The target is a DUF6960 family protein from Deinococcus, possibly a single domain of it.

Target sequence: MEKVRRFGLYPWFEEHGVHLVHSDDLDAWRALGPYGRVFELLGEEGEYLALGYGDQIFWVRPELWRELRDVPFGVGDRVQTQDRIEGIIYEALWHHQHEQAFYLILKQGRRTTKRYSKYDLT

Starting binder, a 78-residue minibinder: MDERLKGILEEAIAKIREMGYEKFADGVEAIIEENMPHDEVRETMLELLLGAPNPKLYDVLFDYAYRVYDMIDELEEQ

Folding the sequences together gives this model.
Amino acid sequence: MEKVRRFGLYPWFEEHGVHLVHSDDLDAWRALGPYGRVFELLGEEGEYLALGYGDQIFWVRPELWRELRDVPFGVGDRVQTQDRIEGIIYEALWHHQHEQAFYLILKQGRRTTKRYSKYDLT
Amino acid sequence: MDERLKGILEEAIAKIREMGYEKFADGVEAIIEENMPHDEVRETMLELLLGAPNPKLYDVLFDYAYRVYDMIDELEEQ
Repeated sequence: MEKVRRFGLYPWFEEHGVHLVHSDDLDAWRALGPYGRVFELLGEEGEYLALGYGDQIFWVRPELWRELRDVPFGVGDRVQTQDRIEGIIYEALWHHQHEQAFYLILKQGRRTTKRYSKYDLT
Repeated sequence: MDERLKGILEEAIAKIREMGYEKFADGVEAIIEENMPHDEVRETMLELLLGAPNPKLYDVLFDYAYRVYDMIDELEEQ
């Protein structure tokens, strides 16, 4: 049985407290700006969840974790557009009103600007 | 610049300025003043969005960014 990938939000700003993020990760976490981003839940150890965003992994306490449903892709995934161009997702941002991820992809290592939804990718 | 896209941007400028975020509103206004090509419009809106200091401004910027991206998609399909 293949593992089900889990995705979610961690809607954090400084007012929520730095104690929610492992101290080793705090600088990278601030630089990323986690609000609105779609993270993959990679696992947990002790009191921390491991959240993935591409090559980055952040250890956070579970208090703000909000799991999403029907999210098929995350940052770092290799995907294909409907015109059969391969890309790698480099941003995944959650749009609350439309309830879906706003994806941006790299094409041949170059950032492109066009927005993709889960319906535009395979 | 297409008038429909400009209209969305002008609406965004007014809303952001009303909220008190003059520098963010100036950022959107620059898109019109410089008559930015579509790729730069997208990049500028995304940059402003990811720089938002709080959820209220972030959510407003994202709603406008979404509308801007949709309008550009429509214009490029014609």

All structures and binding effects described here are computed, so however plausible they seem, they remain predictions.

The first trial makes four mutations in the starting binder, our initial reference: Arg42Ala in helix 3, and Pro55Tyr, Tyr58Trp and Tyr66Ser in helix 4. Arg42 hydrogen-bonds to the target's Thr113, Pro55 and Tyr58 lie against its Tyr35 region, and Tyr66 contacts its His95, His98, Phe102 and Arg115. The result is a much poorer predicted binder. The new aromatics still reach Tyr35, but Ala42 only grazes Thr113 and Ser66 keeps just a hydrogen bond to Arg115. Lost packing may be responsible, though no single mutation can be blamed.

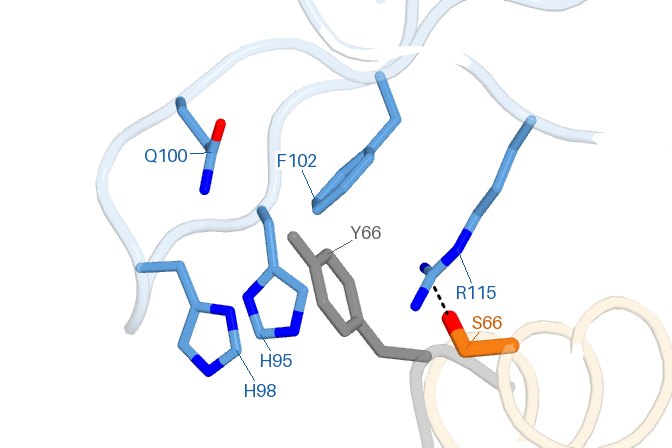
Tyr66Ser near target His95, His98, Phe102 and Arg115, with the old side chain gray, the new one orange and target residues blue. These views use one predicted model apiece and draw its polar contacts as dashes; only those that persist from model to model count as bonds in the text.

Trial 2, Leu46Gly, removes a helix 3 side chain that rests on the target's Leu104. This is predicted to be very harmful. Gly46 makes no lasting contact, so the likely cost is a lost hydrophobic patch, perhaps compounded by glycine's tendency to loosen helices.

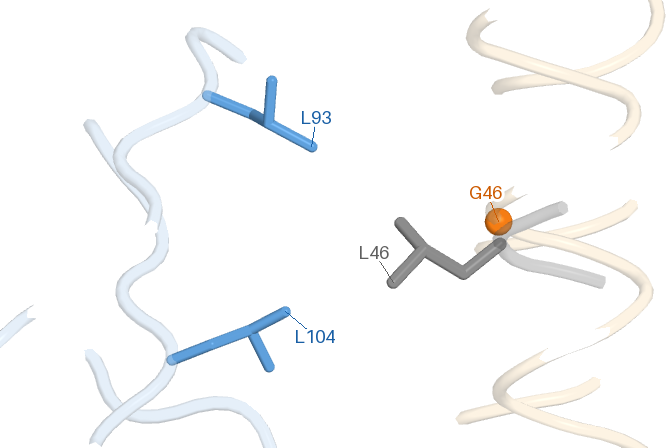
Leu46Gly beside target Leu93 and Leu104.

Trial 3 combines Asn54Leu, Pro55Trp, Tyr58Phe and Tyr69Ile. Loop residue Asn54 brushes the target's Phe13, Pro55 sits on Phe13 and Tyr35, Tyr58 on Tyr35 and Gly36, and Tyr69 on Phe102 and Arg115. The design comes out far behind in the prediction. It cannot be placed reliably on the target, leaving no contacts to interpret.

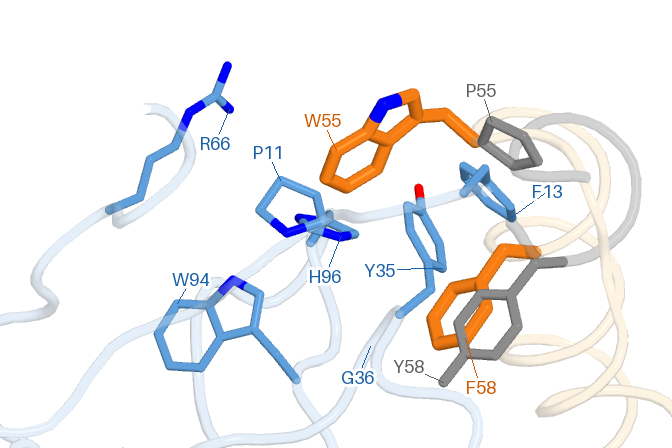
Tyr58Phe and Pro55Trp near target Phe13, Tyr35 and Gly36.

In trial 4, Asp63Leu replaces a helix 4 residue that hydrogen-bonds to the target's His95. The mutation is predicted to be harmless, with no real gain, and is not kept. Leu63 finds no steady partner and the binder's Asp39 loses its bond to target Thr113, while Tyr69 gains one to that residue's backbone. The bond to His95 appears dispensable.

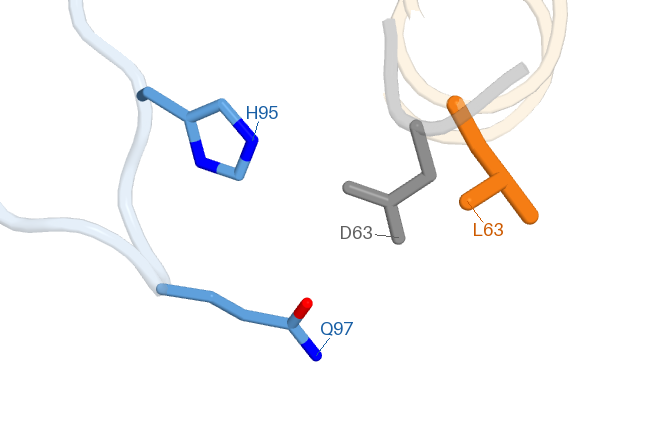
Asp63Leu beside target His95 and Gln97.

Trial 5 tests Asp39His, at the helix 3 residue that hydrogen-bonds to the target's Thr113. It is predicted to destabilize the complex greatly. His39 hardly reaches Thr113, but that bond also vanished harmlessly in trial 4, so the contacts do not fully explain the loss. Aspartate's charge or small size may matter.

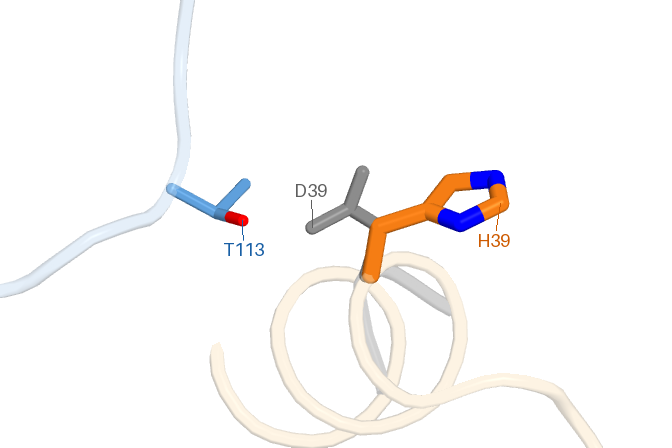
Asp39His beside target Thr113.

Trial 6 brings Arg42Glu, Leu50Arg, Pro55Ala and Tyr69Arg. Leu50, in helix 3, packs against the target's Leu93, while Arg42 engages Thr113 and Lys114, Pro55 meets Phe13 and Tyr35, and Tyr69 meets Phe102 and Arg115. Together they make a far poorer predicted binder. Arg50 forms a salt bridge with target Glu91 but sits close to Arg37, and Arg69 lies against Lys114 and Arg115. Like-charge repulsion may contribute, along with lost packing on Leu93 and Leu104.

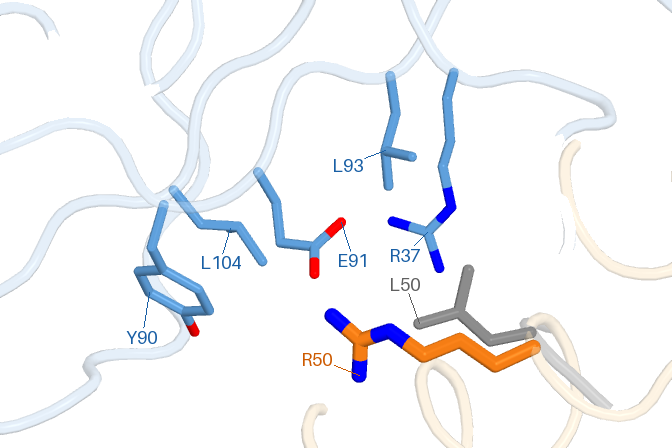
Leu50Arg among target Arg37, Glu91 and Leu93.

Trial 7 is Phe62Leu, in helix 4, where the ring lies across the target's Leu93, Trp94, His95 and Phe102. The prediction puts it far behind. Leu62 retains only His95 and Phe102, and the binder's Asp39 and Asp63 lose their hydrogen bonds. A smaller, purely aliphatic side chain probably covers this surface too poorly.

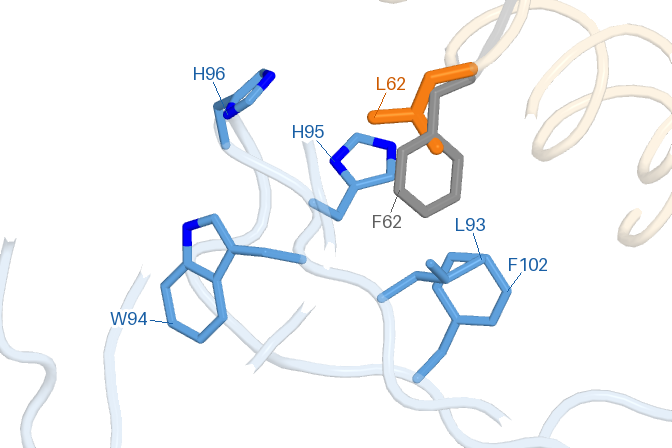
Phe62Leu against target Leu93, Trp94, His95 and Phe102.

Trial 8, Leu50Val, shortens the side chain that touches the target's Leu93. The predicted effect is severely harmful. Val50 leaves Leu93 and just skims target Arg37. It is presumably too short to span the gap, and its beta-branching suits a helix less well.

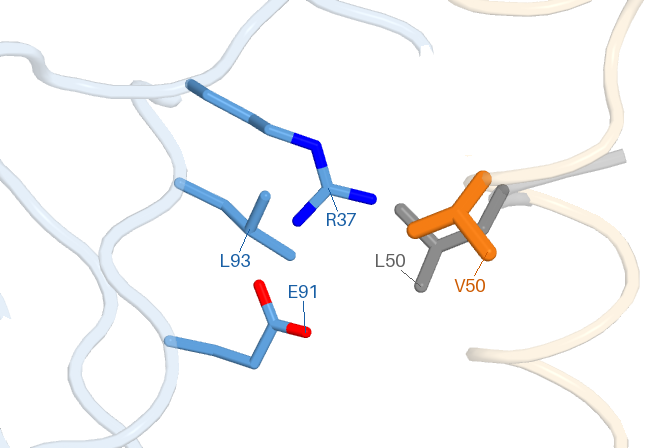
Leu50Val near target Arg37, Glu91 and Leu93.

Trial 9 makes Tyr66His, changing the ring that packs against the target's His95, His98, Phe102 and Arg115 and hydrogen-bonds to the last. This is a better predicted binder and becomes the reference. His66 keeps the packing on His95 and Phe102 and the bond to Arg115. Elsewhere, the binder's Leu46 moves from target Leu104 to Leu93, Leu50 gains Arg37, and Tyr58 trades Gly36 for Phe13. A compact ring that can still hydrogen-bond may let the helices settle more comfortably.

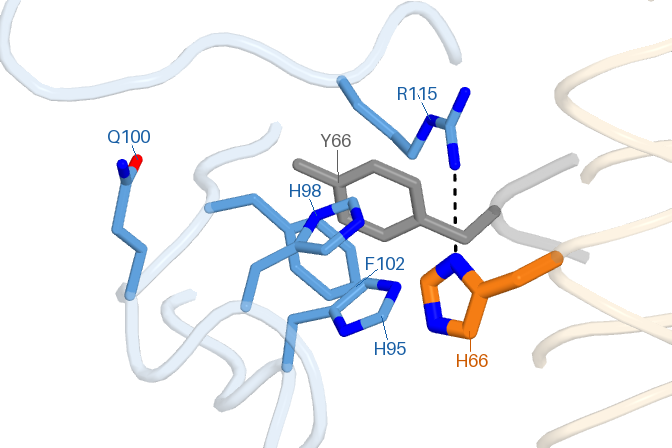
Tyr66His among target His95, His98, Phe102 and Arg115.

Trial 10 introduces Leu46Gln on the new reference, where Leu46 rests on the target's Leu93. The mutation is predicted to be strongly destabilizing for the complex. Gln46 only brushes Glu91, Leu93 and Leu104, and the binder's His66 loses its bond to target Arg115. As with glycine, the likely problem is the missing hydrophobic contact.

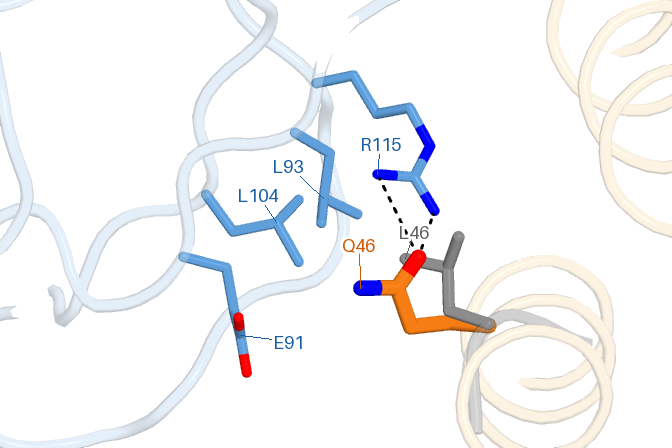
Leu46Gln near target Glu91, Leu93 and Leu104.

Trial 11 tries Ala52Gln in the loop between helices 3 and 4, where alanine lightly touches the target's Phe13. It comes out a long way behind in the prediction. Gln52 touches Phe13 just as lightly, while the binder's Leu46 slips back to target Leu104 and Tyr58 leaves Phe13. These shifts offer no clear explanation, though the loop may need a small residue.

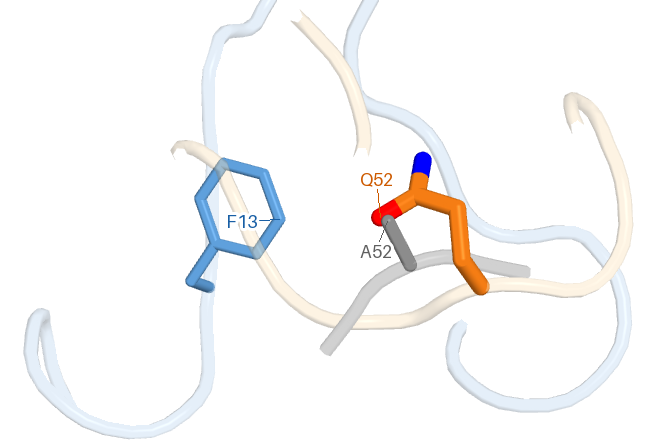
Ala52Gln beside target Phe13.

Trial 12 joins Leu50Trp, Pro53Ser, Tyr58Asp and His66Ile. On the target, Leu50 contacts Arg37 and Leu93, Pro53 grazes Phe13, Tyr58 lies on Phe13 and Tyr35, and His66 engages His95, Phe102 and Arg115. The set is predicted to be very harmful. No dependable binding arrangement emerges, and with several contact patches altered at once the cause cannot be narrowed down.

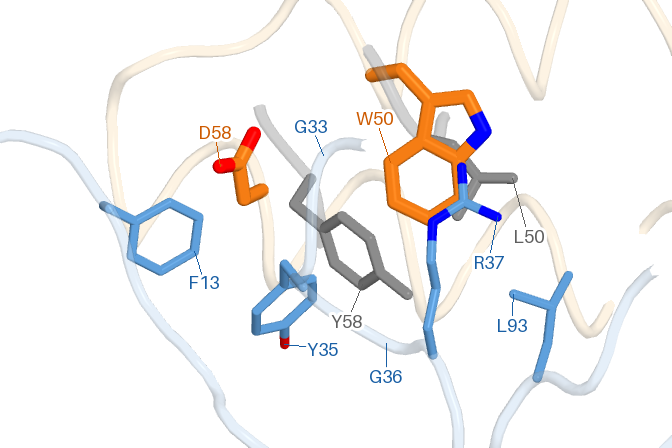
Leu50Trp and Tyr58Asp near target Phe13, Tyr35, Arg37 and Leu93.

In trial 13 the mutation is Tyr69His. This helix 4 tyrosine now lies along the target's Thr113, Lys114 and Arg115 and hydrogen-bonds to the Thr113 backbone. The variant is a much poorer predicted binder. His69 reaches only Arg115, and the binder's Arg42 also loses its bond to Thr113. In this setting, a shorter ring seems unable to hold that target loop.

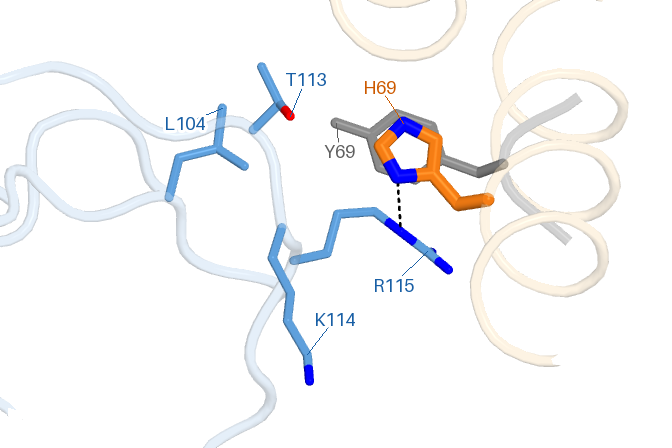
Tyr69His beside target Thr113, Lys114 and Arg115.

Trial 14 makes Leu46Ile, Ala52Leu, Pro55Asp and Asp63Glu. Leu46 touches the target's Leu93, Ala52 skims Phe13, Pro55 meets Phe13 and Glu15, and Asp63 now hydrogen-bonds to Gln97. The combination is predicted to destabilize the complex badly. Ile46 turns to Phe102, Asp55 sits on Phe13 and Tyr35, and Leu52 and Glu63 make only glancing contact. Replacing Leu46 and enlarging Ala52 each echo earlier losses, but neither is isolated here.

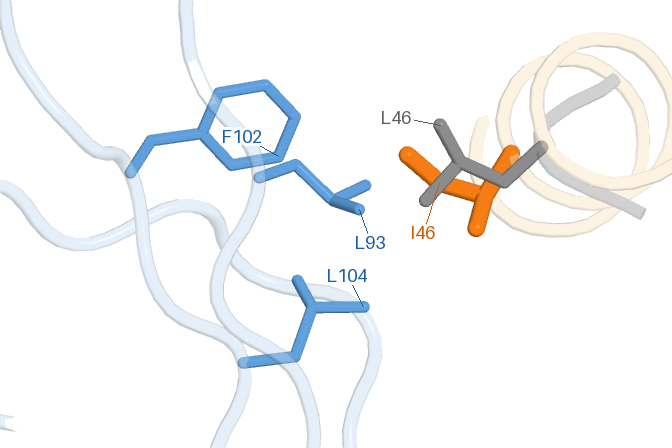
Leu46Ile among target Leu93, Phe102 and Leu104.

Trial 15, Phe62Val, replaces a ring that in this reference covers the target's His95, His96 and Gln97. In the prediction it falls far behind. Val62 contacts only Phe102, and the binder's Leu46 and Leu50 lose target Leu93 and Arg37, respectively. Like leucine, valine probably cannot engage the stretch around His95 well enough.

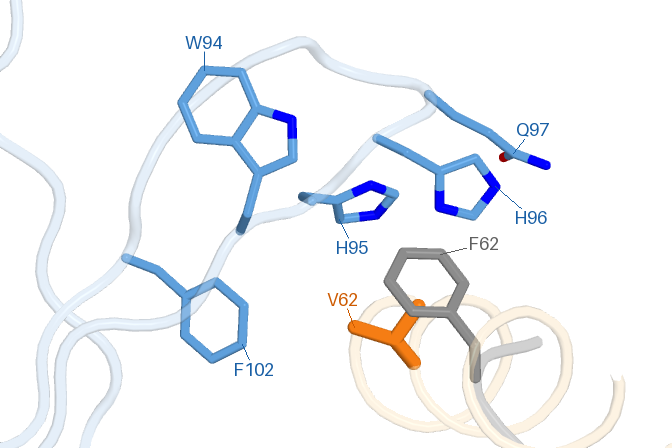
Phe62Val near target His95, His96, Gln97 and Phe102.

Trial 16 combines Arg42Ser, Leu46Trp, Ala52Trp and Asp63Asn, whose original residues touch the target's Thr113, Leu93, Phe13 (faintly) and Gln97, respectively. This gives a far poorer predicted binder, with no trustworthy placement on the target. Crowding by the tryptophans is conceivable, but there are no contacts to confirm it.

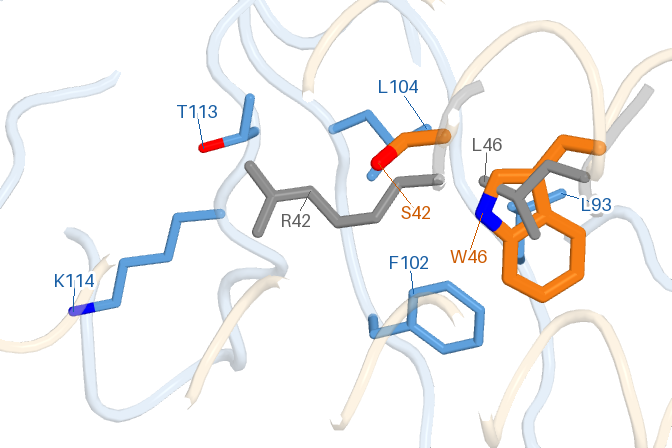
Leu46Trp and Arg42Ser near target Leu93, Leu104, Thr113 and Lys114.

Trial 17 changes helix 4 with Pro55Glu, Phe62Glu, Ala65Tyr and Tyr69Ser. Pro55 rests on the target's Phe13 and Glu15, Phe62 on His95 through Gln97, and Tyr69 on Thr113 through Arg115, while Ala65 has no steady partner. The set is predicted to be helpful, and all four mutations pass into the reference. Glu55 hydrogen-bonds to Tyr35, Glu62 bonds to both the backbone and side chain of His96, Tyr65 packs against Phe102 and Arg115, and Ser69 still touches Arg115. Glutamate may supply polar anchoring that leucine and valine could not at 62, while Tyr65, a turn away from both 62 and 69, may replace the rings removed there. The credit belongs to the group.

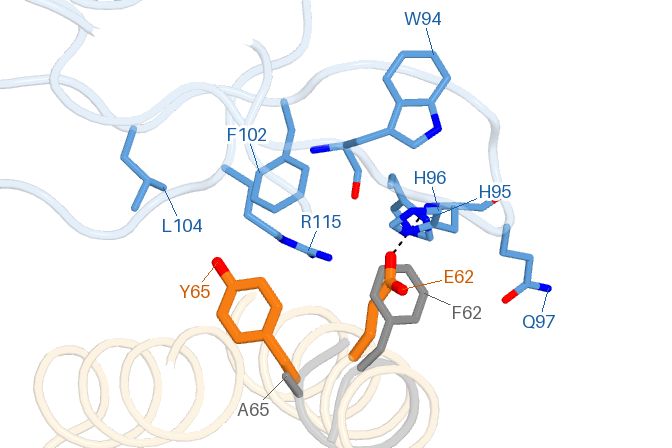
Phe62Glu and Ala65Tyr near target His95, His96, Phe102 and Arg115.

Trial 18 applies Ala52Gln, Pro53Glu, Glu62Leu and Asp70Glu. Ala52 and Pro53 brush the target's Phe13, Glu62 bonds to His96, and Asp70 forms a salt bridge with Arg115. The design comes out far behind in the prediction. Leu62 abandons His96 for Phe102, Glu70 scarcely reaches Arg115, and the new loop residues remain peripheral. The lost polar contacts are plausible causes, but Ala52Gln was already very harmful alone.

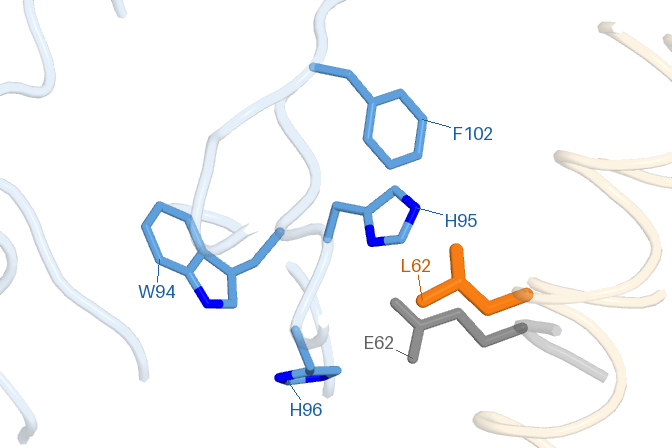
Glu62Leu near target His95, His96 and Phe102.

Trial 19, Tyr58Phe, removes the hydroxyl from a ring that lies on the target's Tyr35. It is predicted to be harmless but no improvement, so tyrosine stays. Phe58 keeps Tyr35 and also touches Gly36 and His96, suggesting that the ring matters more than its hydroxyl.

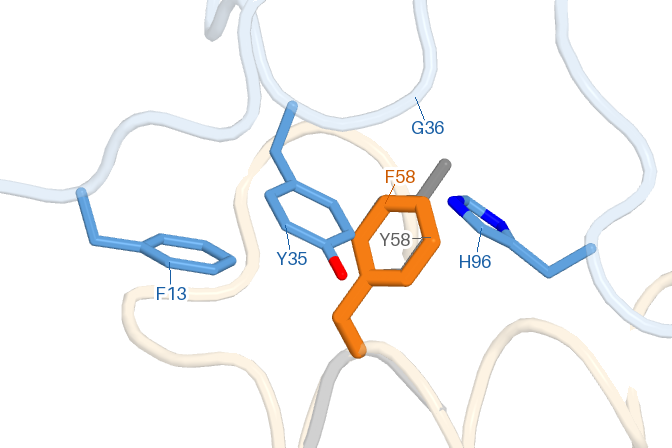
Tyr58Phe near target Tyr35, Gly36 and His96.

The best design overall is that of trial 17, carrying Pro55Glu, Phe62Glu, Ala65Tyr, Tyr66His and Tyr69Ser. It is a far better predicted binder than the start, and its interface is modelled with confidence.

Final sequence: MDERLKGILEEAIAKIREMGYEKFADGVEAIIEENMPHDEVRETMLELLLGAPNEKLYDVLEDYYHRVSDMIDELEEQ

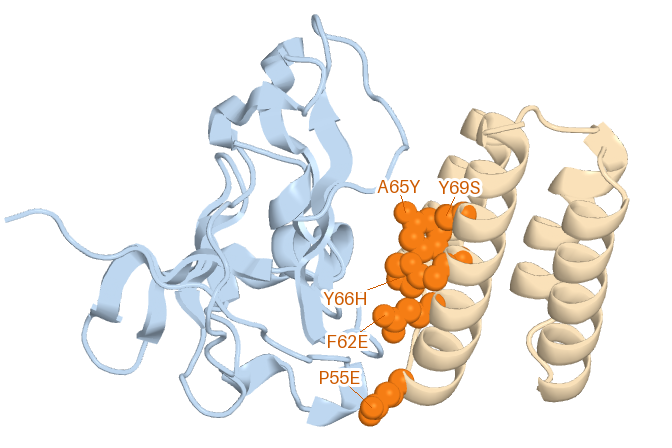
The final complex, with the target pale blue, the binder pale orange and side chains that differ from the start shown as orange spheres.

On the binder's helix 3, the predictions favor leucines at 46 and 50 against the target's Leu93, with Asp39 and Arg42 hydrogen-bonding to Thr113. On helix 4 they favor an aromatic ring at 58 against target Tyr35 and a compact, hydrogen-bonding ring at 66 against His95, Phe102 and Arg115. They also favor, as a set, Glu55 bonded to target Tyr35, Glu62 bonded to His96, Tyr65 over Phe102 and Arg115, and a small Ser69. The binder's Asp70 and Asp73 complement target Arg115 with salt bridges, although neither is tested alone, and position 63 appears tolerant.

The predictions disfavor shrinking the helix 3 leucines or making them polar, histidine at 39, a larger residue at 52, and leucine or valine at 62. Shortening Tyr69 without other changes also looks costly, as, less certainly, does placing positive charge beside the target's Arg37, Lys114 and Arg115.